Side-chain substitutions in a minibinder against NAD(P)H azoreductase

The target was NAD(P)H azoreductase from Actinomycetes, possibly one domain of the protein.

Target sequence: MTRAAPRDCRAPRPSPARTATGTTSSAFTPGLVGDDGVIRGPAGQGRAAVVAQDDIADAATAVLTHAPEHAGATYDLTGPQSLTFDEIAAVLTTATGRTITYRPETDEEAYRSRASYGAPDWQLDAWVSTYTAVAAGELDGADDAVPRLTGRPATPLADVVR

Starting binder sequence: QPPRFEMEITDPKEVGSSPEAQLRQLEVLTKQYLEQQLRQFEPFASAEERAADLAEKVRRKLEAANQ

A model of the two together, with the target as the first chain:
């Protein structure tokens, strides 16, 4: 639902500065991979520009040490490669030597596969929405925020894992 | 829209020049990061440890920048 609001023509009052640090839901975490070596979710063939946690740390450092320069800014922190979950699984397989695969799910399958957690509906919605956002292309595309903020290239997924 | 977390800096000049204010903001950021991770991902055993690792890395870098 969209509505237009009247604009105030007077000079705006100063407001608290906000610095938003966007992270993709695809920041590498061990929790993405099930104990059986399978990543599950309704991401289809959507892409996510996986970002390293160390890159988030370096971007945060840059913002905090130069906070006035970043007042009001919003950043999409991404890695350097926009990957499907099949591609992510292949990178993780090569890097770890463990067979890791992606199993695409329907939305219904995703709720069923997560039912044993006993979580409330809003929590299941949030977990599943991580993957449906990927399917919709909402996490697609690498952005330059990490190199602009840190002065170095963003870290490829292969270099995150050992 | 992909979820994201925000860091509100109410006094950017103080944060940019005060190591103590930077550490206070880091605590807020770390809490927000962990809360977002737990909201968006199924639970995993190391989630709190990984958020602590992020905070420790930032802390060390802030100390180096303020030398």
């Amino acid at each position: 639902m969209t509505r237009a609001a009247p604009r105030d023509c007077r000079a705006p009052r100063p407001s608290p500065a906000r610095t938003a640090t966007g992270t993709t839901s695809s920041a590498f975490t061990p929790g993405l991979v099930g104990d059986d070596g399978v990543i599950r979710g309704p991401a289809g063939q959507g892409r996510a520009a996986v970002v390293a946690q160390d890159d988030i740390a370096d971007a945060a450092t840059a913002v905090l040490t130069h906070a006035p320069e970043h007042a009001g800014a919003t950043y999409d922190l991404t890695g350097p490669q926009s990957l499907t979950f099949d591609e992510i699984a292949a990178v993780l397989t090569t890097a770890t030597g463990r067979t890791i695969t992606y199993r695409p799910e329907t939305d219904e399958e995703a709720y069923r596969s997560r039912a044993s957690y006993g979580a409330p509906d809003w929590q299941l919605d949030a977990w599943v929405s991580t993957y449906t956002a990927v399917a919709a292309g909402e996490l697609d595309g690498a952005d330059d925020a990490v190199p602009r903020l840190t002065g170095r290239p963003a870290t490829p997924l292969a270099d995150v894992v050992r | 829209q992909p979820p994201r977390f925000e860091m509100e800096i109410t006094d950017p000049k103080e944060v940019g020049s005060s190591p103590e204010a930077q550490l206070r903001q880091l605590e807020v950021l770390t809490k927000q990061y962990l809360e977002q991770q737990l909201r968006q991902f199924e639970p995993f055993a190391s989630a709190e440890e990984r958020a602590a690792d992020l905070a420790e890395k930032v802390r060390r870098k802030l100390e180096a920048a303020n030398q």

All structures and binding effects described here were computed, and only experiment could confirm them.

1. The first mutant of the binder combined Phe5Ser, Arg39Leu and Arg50Tyr. In the starting design, which served as the baseline, Phe5 grazed target residues 20–22, while Arg39 and Arg50 made backbone hydrogen bonds to target Gln123 and Gln53, respectively. The mutant was predicted to impair binding greatly. The binder shifted, and although Tyr50 kept its bond, Leu39 made only glancing contact and binder Phe41 lost its bond to target Trp127. These polar losses may have outweighed the new packing around Phe41.

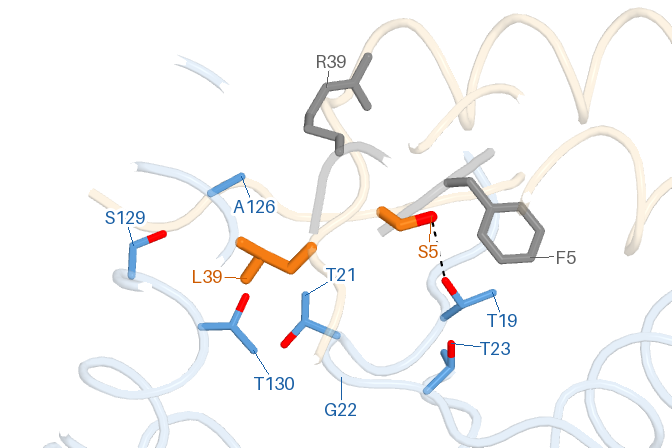
Phe5Ser and Arg39Leu near target Thr21, Ala126 and Thr130, with old side chains in gray, new ones in orange and target residues in blue. Dashes in these pictures mark polar contacts in a single prediction; the description keeps to bonds found in a majority of the models.

2. Gln36Met, Arg39Gln and Leu54Tyr were made together. Gln36 had no lasting target contact, Arg39 bonded to target Gln123, and Leu54 lay against target Gln53, Ile56 and Ala57. The calculation disfavored this mutant. Met36 reached target Thr24 and Gln39 met Trp122, but Tyr54 retained only Ala57. An aromatic ring may have fitted that helical surface less well than leucine.

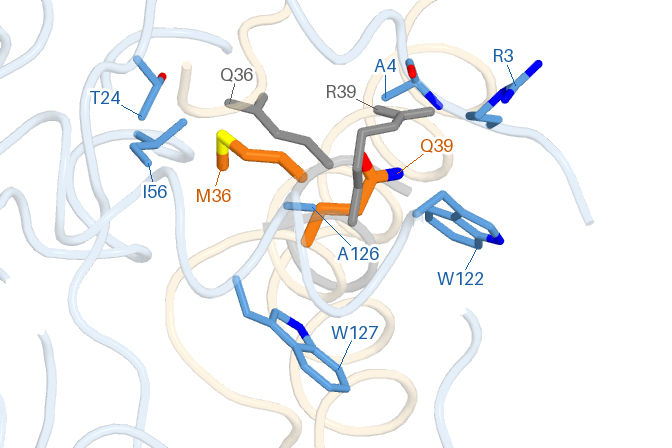
Arg39Gln and Gln36Met with target Thr24, Trp122 and Ala126.

3. Met7Ile, Glu42Phe and Pro43Tyr altered the binder's strand and the loop between its helices. Met7 paired with the backbone of target Thr19 and touched Val63 and Leu64. Glu42 formed a salt bridge with target Arg114 and, like Pro43, rested on Tyr117 and Trp127. The mutant ranked lower. In a shifted pose, Ile7 paired with target Tyr75 and Phe42 settled among Leu32, Phe85, Thr130 and Tyr131, while Tyr43 made little contact. The added hydrophobic packing apparently did not compensate for disturbing the loop.

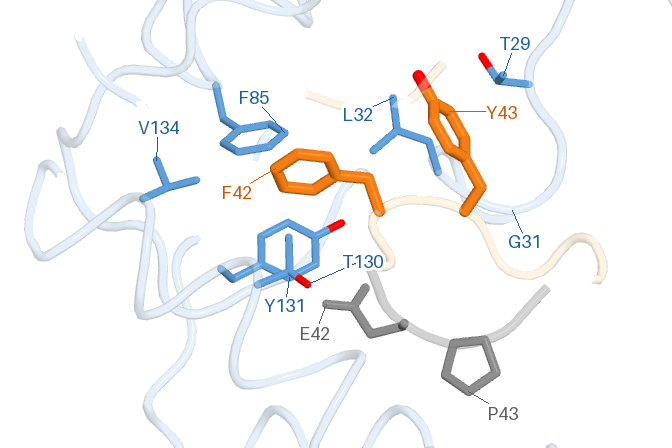
Glu42Phe and Pro43Tyr near target Leu32, Phe85 and Tyr131, with the baseline superimposed on the new pose.

4. The next mutant carried Glu6Ala, Phe41His and Leu54Val. Glu6 only brushed the target, Phe41 touched target Ser25 and Leu32 and bonded through the backbone to Trp127, and Leu54 covered Gln53, Ile56 and Ala57. These substitutions were expected to hurt binding severely. The pose moved, and His41 hydrogen-bonded to target Arg114 while binder Glu42 lost its salt bridge there. The shorter Val54 no longer reached target Ile56. Loop rearrangement and thinner helix packing could both have contributed.

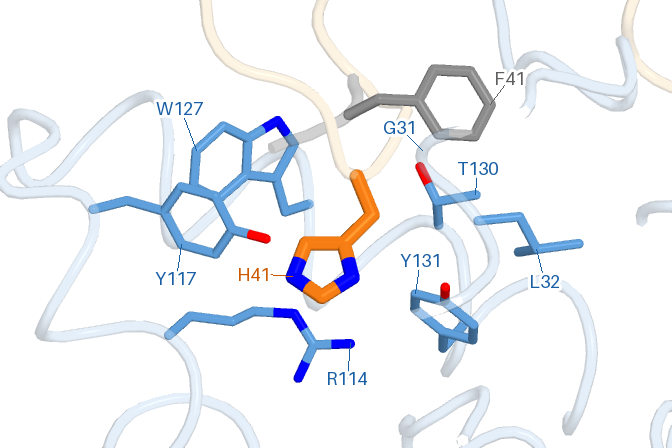
Phe41His with target Leu32, Arg114, Tyr117 and Trp127.

5. Ile9Leu was combined with Gly16Leu and Val58His. Ile9 paired with the backbone of target Ala17 and touched Ala67, Gly16 skimmed the region around Pro68, and Val58 rested on Ala57. This mutant ranked far lower. Leu16 gained packing on target Thr65 and Pro68, and His58 stayed on Ala57, but the binder moved and Leu9 lacked the backbone pairing. Leucine favors strands less than isoleucine does, and replacing glycine can strain a loop, so either change may have been costly.

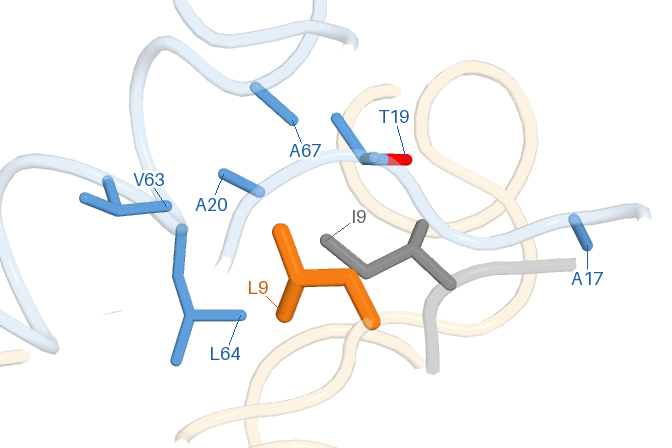
Ile9Leu with target Ala17, Thr19, Leu64 and Ala67.

6. Met7Ser, Gln36Leu and Lys57Tyr followed. Met7 touched target Val63 and Leu64 and paired with Thr19, Gln36 had no stable contact, and Lys57 formed a salt bridge with target Asp54. The calculation strongly disfavored the combination. In the altered pose, Ser7 had neither the packing nor the pairing, Leu36 found no partner, and Tyr57 exchanged the salt bridge for a hydrogen bond to target Asp58. Serine was probably too small and polar to replace methionine on this hydrophobic patch.

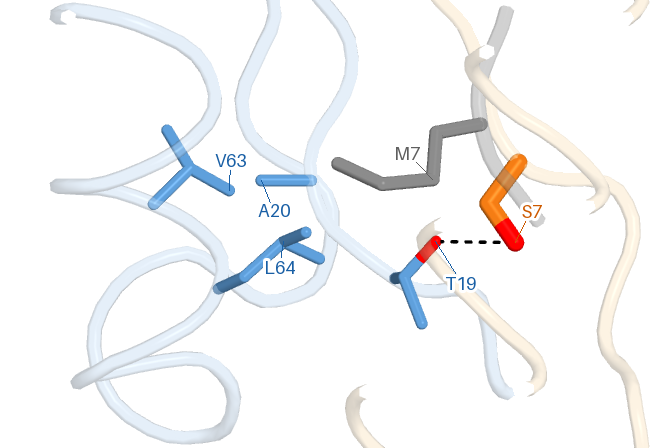
Met7Ser with target Thr19, Val63 and Leu64.

7. Arg4Met, Gln22Leu and Tyr33His replaced three polar contact residues. Arg4 formed a salt bridge with target Asp76, Gln22 lay on Leu64 and Thr65, and Tyr33 hydrogen-bonded to Gln53. Predicted binding was greatly impaired. The binder shifted, leaving Met4 on target Ala49 and Val50, Leu22 on Leu64 and His33 on Ile56. Losing the salt bridge and hydrogen bond may have removed interactions that positioned the binder.

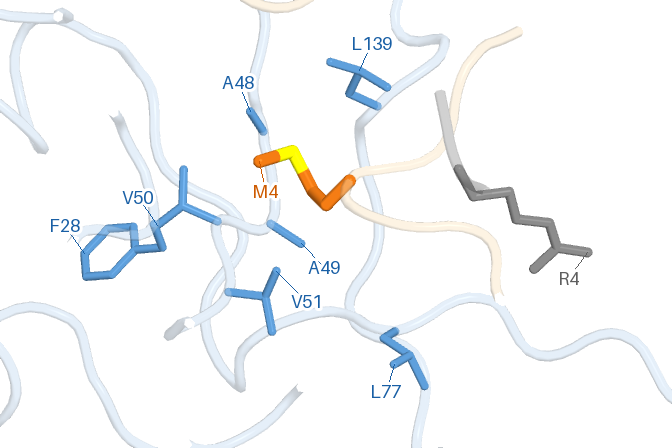
Arg4Met near target Ala49 and Val50, with the baseline superimposed on the new pose.

8. Pro2Leu, Phe41Leu and Arg50Gln were introduced together. Pro2 scarcely reached target Leu139, Phe41 touched Ser25 and Leu32 and bonded to Trp127, and Arg50 bonded to Gln53. The mutant was predicted to improve binding and became the baseline. Leu2 packed against target Thr130, Ala133 and Leu139, while Leu41 and Gln50 preserved the backbone hydrogen bonds of their predecessors. The longer hydrophobic reach of Leu2 was a plausible source of the gain, although it was not tested alone.

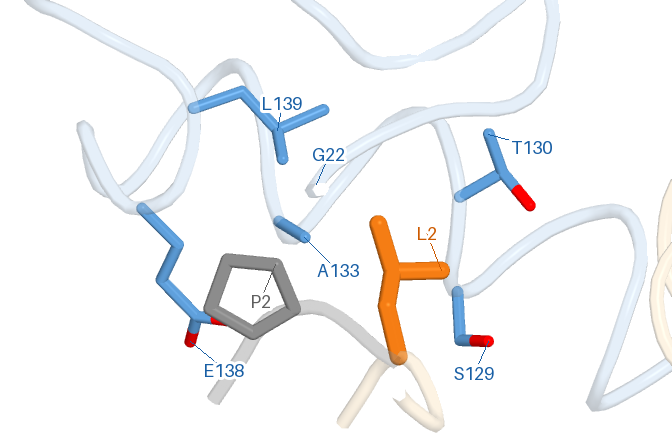
Pro2Leu with target Thr130, Ala133 and Leu139.

9. Glu42Met, Leu54Asp and Leu62Thr were made on this new baseline. Glu42 contacted target Arg114 and Trp127, Leu54 covered Gln53, Ile56 and Ala57, and Leu62 touched Thr61 and Leu64. The mutant ranked far lower. It could not be placed reliably on the target, so its contacts offered no explanation. On chemical grounds, two nonpolar contact residues had become polar, and one of them brought a negative charge toward a helix already bearing target Asp54 and Asp58.

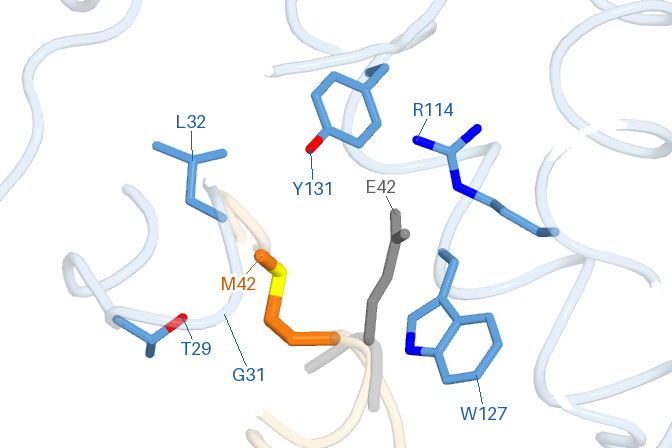
Glu42Met with target Arg114, Trp127 and Tyr131.

10. Arg39Met, Pro43Trp and Phe44Ile changed the end of the binder's first helix and the following loop. Arg39 contacted target Gln123 and Ala126, Pro43 lay on Tyr117 and Trp127, and Phe44 touched Gly31, Gly34 and Tyr117. The substitutions were expected to hurt binding badly. The binder adopted a different pose, in which Met39 bonded through the backbone to target Thr130, but Trp43 and Ile44 made only faint contact. As in mutant 3, replacing proline with a large ring may have disrupted the loop's shape.

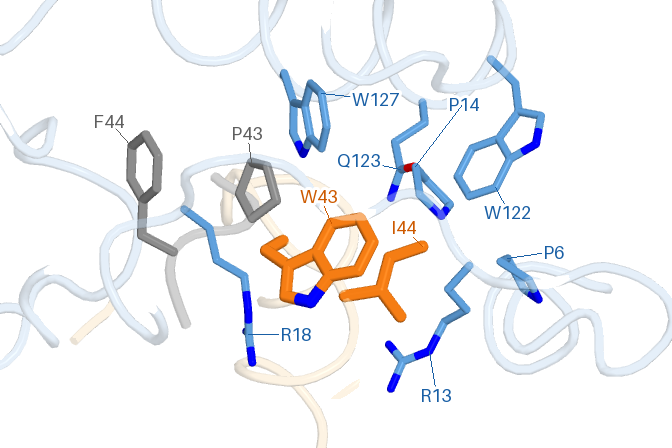
Pro43Trp and Phe44Ile near target Gln123 and Trp127, with the baseline superimposed on the new pose.

11. Pro3Leu, Thr10Gly and Arg39Ile came next. Neither Pro3 nor Thr10 had a persistent target contact, while Arg39 bonded to target Gln123 and touched Ala126. The calculation favored this mutant, and all three substitutions entered the baseline. The pose shifted, and Leu3 nestled against target Ala48, Phe85 and Leu139. Gly10 paired with the backbone of target Gly72, and Ile39 retained Ala126 while making a backbone bond to Thr130. Binder Leu2 gave up its packing to pair with target Val51, and Arg4 bonded to the backbone of Leu139. The binder's strand now lay along target residues 72–77. Mutants 3, 4 and 7 had also paired with this stretch, so the benefit probably depended on combining the pairing with other contacts, such as those of Leu3.

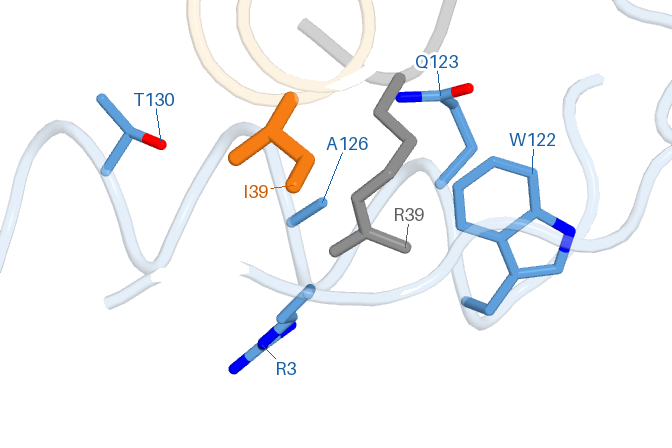
Arg39Ile with target Gln123, Ala126 and Thr130.

12. Glu6Arg was joined by Ser17Asp and Asp53Glu. Glu6 lay on target Thr74, close to the like charge of Asp76, while binder Ser17 and Asp53 grazed target Pro68 and Gln53, respectively. Predicted binding was essentially unchanged, and the baseline was kept. Arg6 formed a salt bridge with target Asp76, Asp17 packed on Pro68, and Glu53 remained peripheral. The new charge pair may have added little because water competes for such surface interactions.

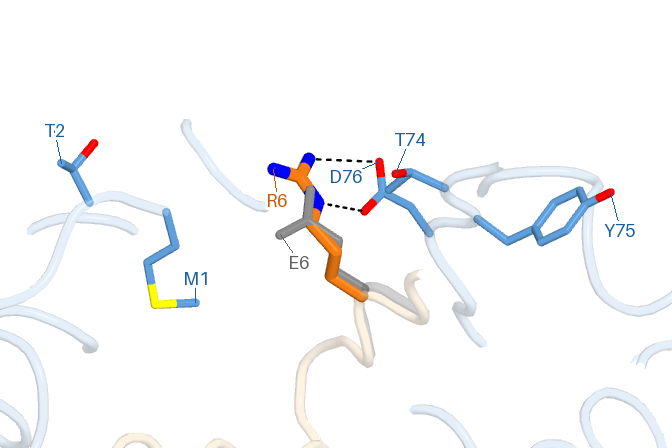
Glu6Arg with target Thr74, Tyr75 and Asp76.

13. This mutant contained Glu8Arg, Phe44Pro and Ser46Glu. Glu8 touched target Thr74, Phe44 spread over residues 31–34 and Tyr117, and Ser46 had no regular partner. It ranked level with the baseline and was not adopted. Arg8 stayed on target Thr74, Pro44 moved to Trp127, and Glu46 brushed Pro30. The broad packing of binder Phe44 therefore appeared replaceable, at least in this combination.

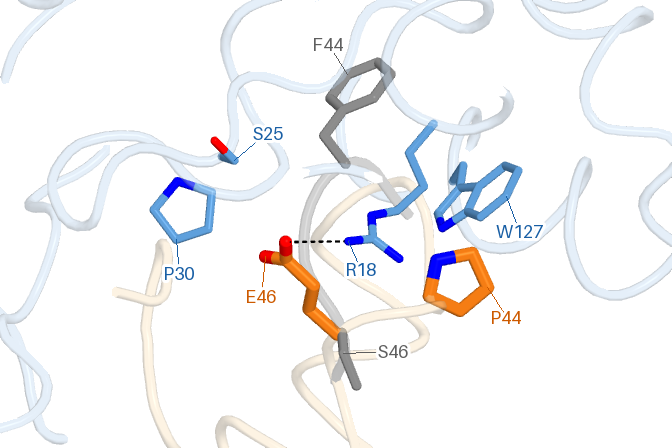
Phe44Pro and Ser46Glu near target Pro30 and Trp127, with the baseline superimposed on the new pose.

14. Glu8Met, Tyr33Phe and Ile39Val were tested together. Glu8 rested on target Thr74, Tyr33 bonded to Gln53 and touched Ile56, and Ile39 contacted Ala126 and Thr130. The calculation showed no clear preference, so the baseline stood. Met8 and Val39 reproduced the old contacts, and Phe33 packed on target Gln53 and Ile56 without the hydrogen bond. The ring at binder position 33 seemed to matter more than its hydroxyl.

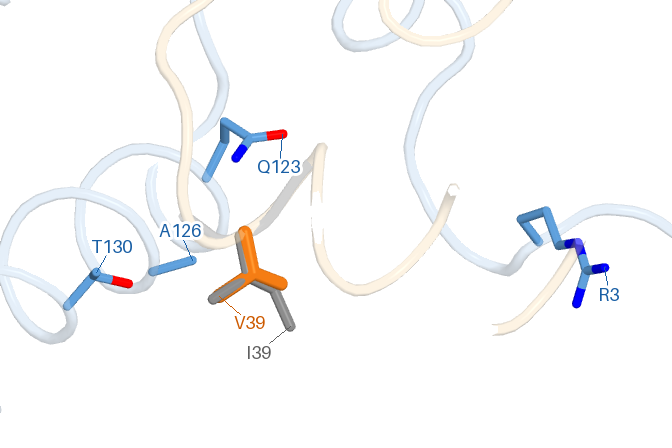
Ile39Val with target Gln123, Ala126 and Thr130.

15. Met7Phe, Ile9Trp and Phe44Ile formed the next set. Met7 packed on target Ala60, Val63 and Leu77 and paired with Tyr75. Ile9 packed on target Val63, His70 and Tyr75 and paired with Gly72 and Ala73, while Phe44 covered residues 31–34 and Tyr117. A large loss of binding was predicted. Phe7 and Trp9 were displaced toward target Ala20 and lost their backbone pairing, binder Leu3 left Ala48 and Phe85, and Ile44 touched only Pro30 and Gly31. The two rings were probably too bulky for the space between the target's strand and helix.

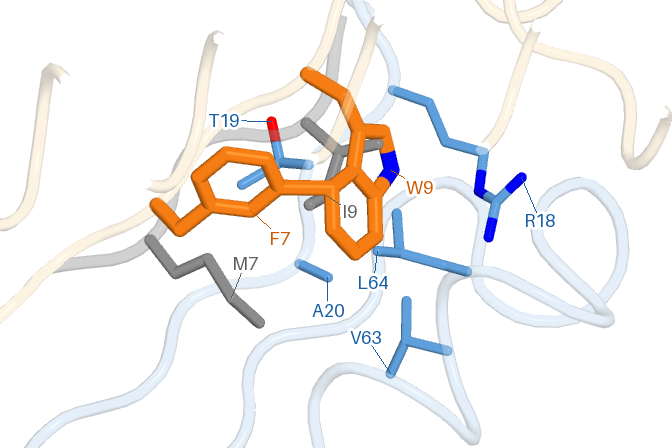
Ile9Trp and Met7Phe near target Ala20, Val63 and Leu64, with the baseline superimposed on the new pose.

16. Leu3Ser and Arg4Phe were combined with Ala45Glu. Leu3 sat against target Ala48, Phe85 and Leu139, Arg4 bonded to the backbone of Leu139 and Gly141, and Ala45 touched Pro30. The mutant was strongly disfavored by the calculation. The binder slipped so that Ser3 took over the pairing with target Val51 from Leu2, and Phe4 packed on Ala48, Val50 and Leu139. Glu45 had no stable contact. Phenylalanine thus recovered some packing, but its ring could not supply arginine's hydrogen bonds, which likely contributed to the loss.

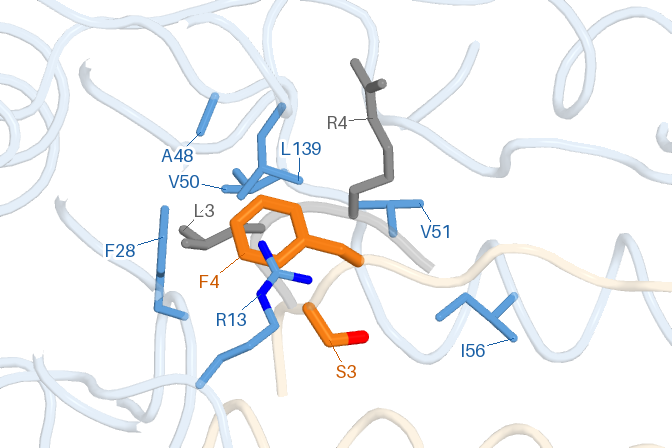
Arg4Phe and Leu3Ser with target Ala48, Val50, Val51 and Leu139.

17. Glu6Arg was tried again, now with Leu41Ala and Glu42Ala. Glu6 lay near target Asp76, and Leu41 touched Gly31 and Leu32. Glu42 formed a salt bridge with target Arg114, hydrogen-bonded to Tyr117 and Tyr131, and packed on Trp127. The expected effect on binding was negligible, and the baseline was retained. Arg6 again bridged to target Asp76, while the alanines lost the side-chain contacts but kept backbone bonds to Trp127 and Gly31. Unless Arg6 masked a loss, which mutant 12 made less likely, this part of the loop relied mainly on its backbone.

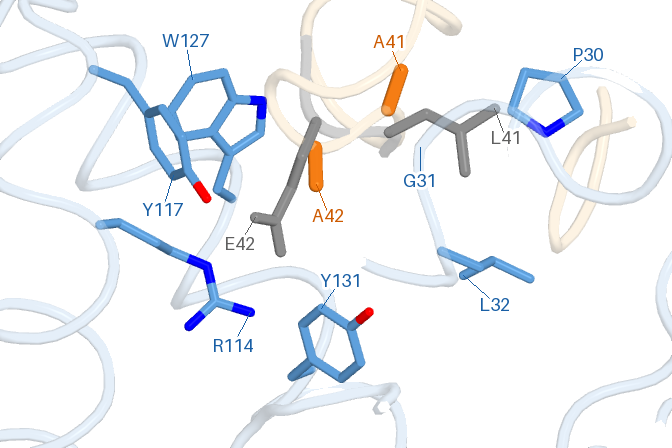
Glu42Ala and Leu41Ala with target Gly31, Arg114, Trp127 and Tyr131.

18. Phe5Tyr, Gln25Asn and Leu34Ile were each chemically conservative. Phe5 packed on target Ile56 and Leu77 and paired with the Leu77 backbone, Gln25 touched Leu64, and Leu34 had no lasting target contact. The mutant ranked far lower. Tyr5 kept the old contacts, Asn25 fell short of target Leu64, and Ile34 remained off the interface. The pose shifted, and binder Gly10 lost its pairing with target Gly72. These changes did not fully explain so large a penalty, though asparagine and isoleucine both favor helices less than the residues they replaced.

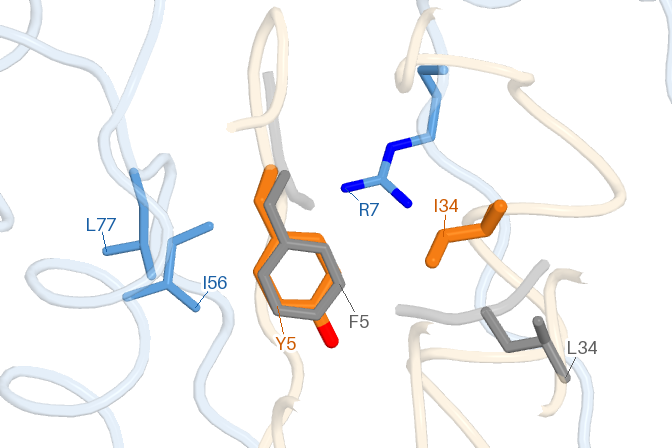
Phe5Tyr and Leu34Ile, shown with target Ile56 and Leu77.

The best design overall was mutant 11, which carried Pro2Leu, Pro3Leu, Thr10Gly, Arg39Ile, Phe41Leu and Arg50Gln. It ranked far above the starting design, and its interface was predicted with confidence.

Final binder sequence: QLLRFEMEIGDPKEVGSSPEAQLRQLEVLTKQYLEQQLIQLEPFASAEEQAADLAEKVRRKLEAANQ

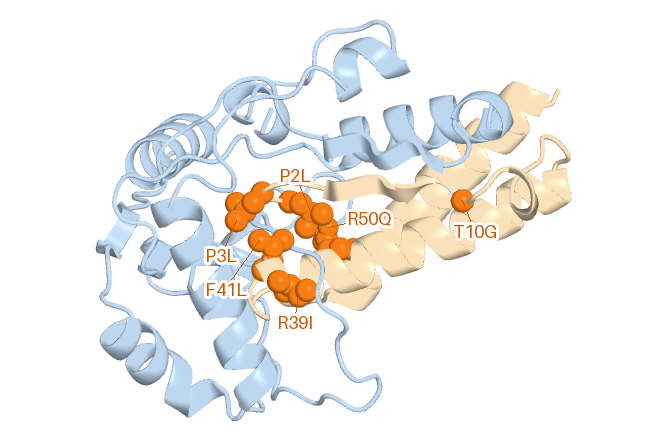
The final complex, with the target in pale blue, the binder in pale orange and side chains that differ from the start as orange spheres.

Because substitutions were always made in groups, preferences at single positions remained inferences. The predictions favored a binder strand paired with target residues 72–77, with phenylalanine at position 5, medium-sized hydrophobic side chains at 7 and 9, and glycine at 10. Just before the strand, they favored leucines at 2 and 3, the latter reaching target Ala48, Phe85 and Leu139, and arginine at 4 to bond with the backbone of Leu139 and Gly141.

Against the target helix spanning Gln53 to Leu64, the favored design offered an aromatic ring at binder position 33, leucines at 54 and 62, and lysines at 57 and 61 opposite target Asp54 and Asp58. Near target Trp127 and Thr130, the calculations preferred isoleucine or valine at binder position 39, proline at 43 and intact backbone hydrogen bonds. Binder positions 6, 8, 41 and 42 tolerated quite different side chains, and an added salt bridge to target Asp76 brought no predicted gain.

The changes to avoid, judging from the disfavored mutants, were large rings at binder positions 7, 9 or 43, serine at 3 or 7, and any of the tested replacements for Arg4 or Leu54.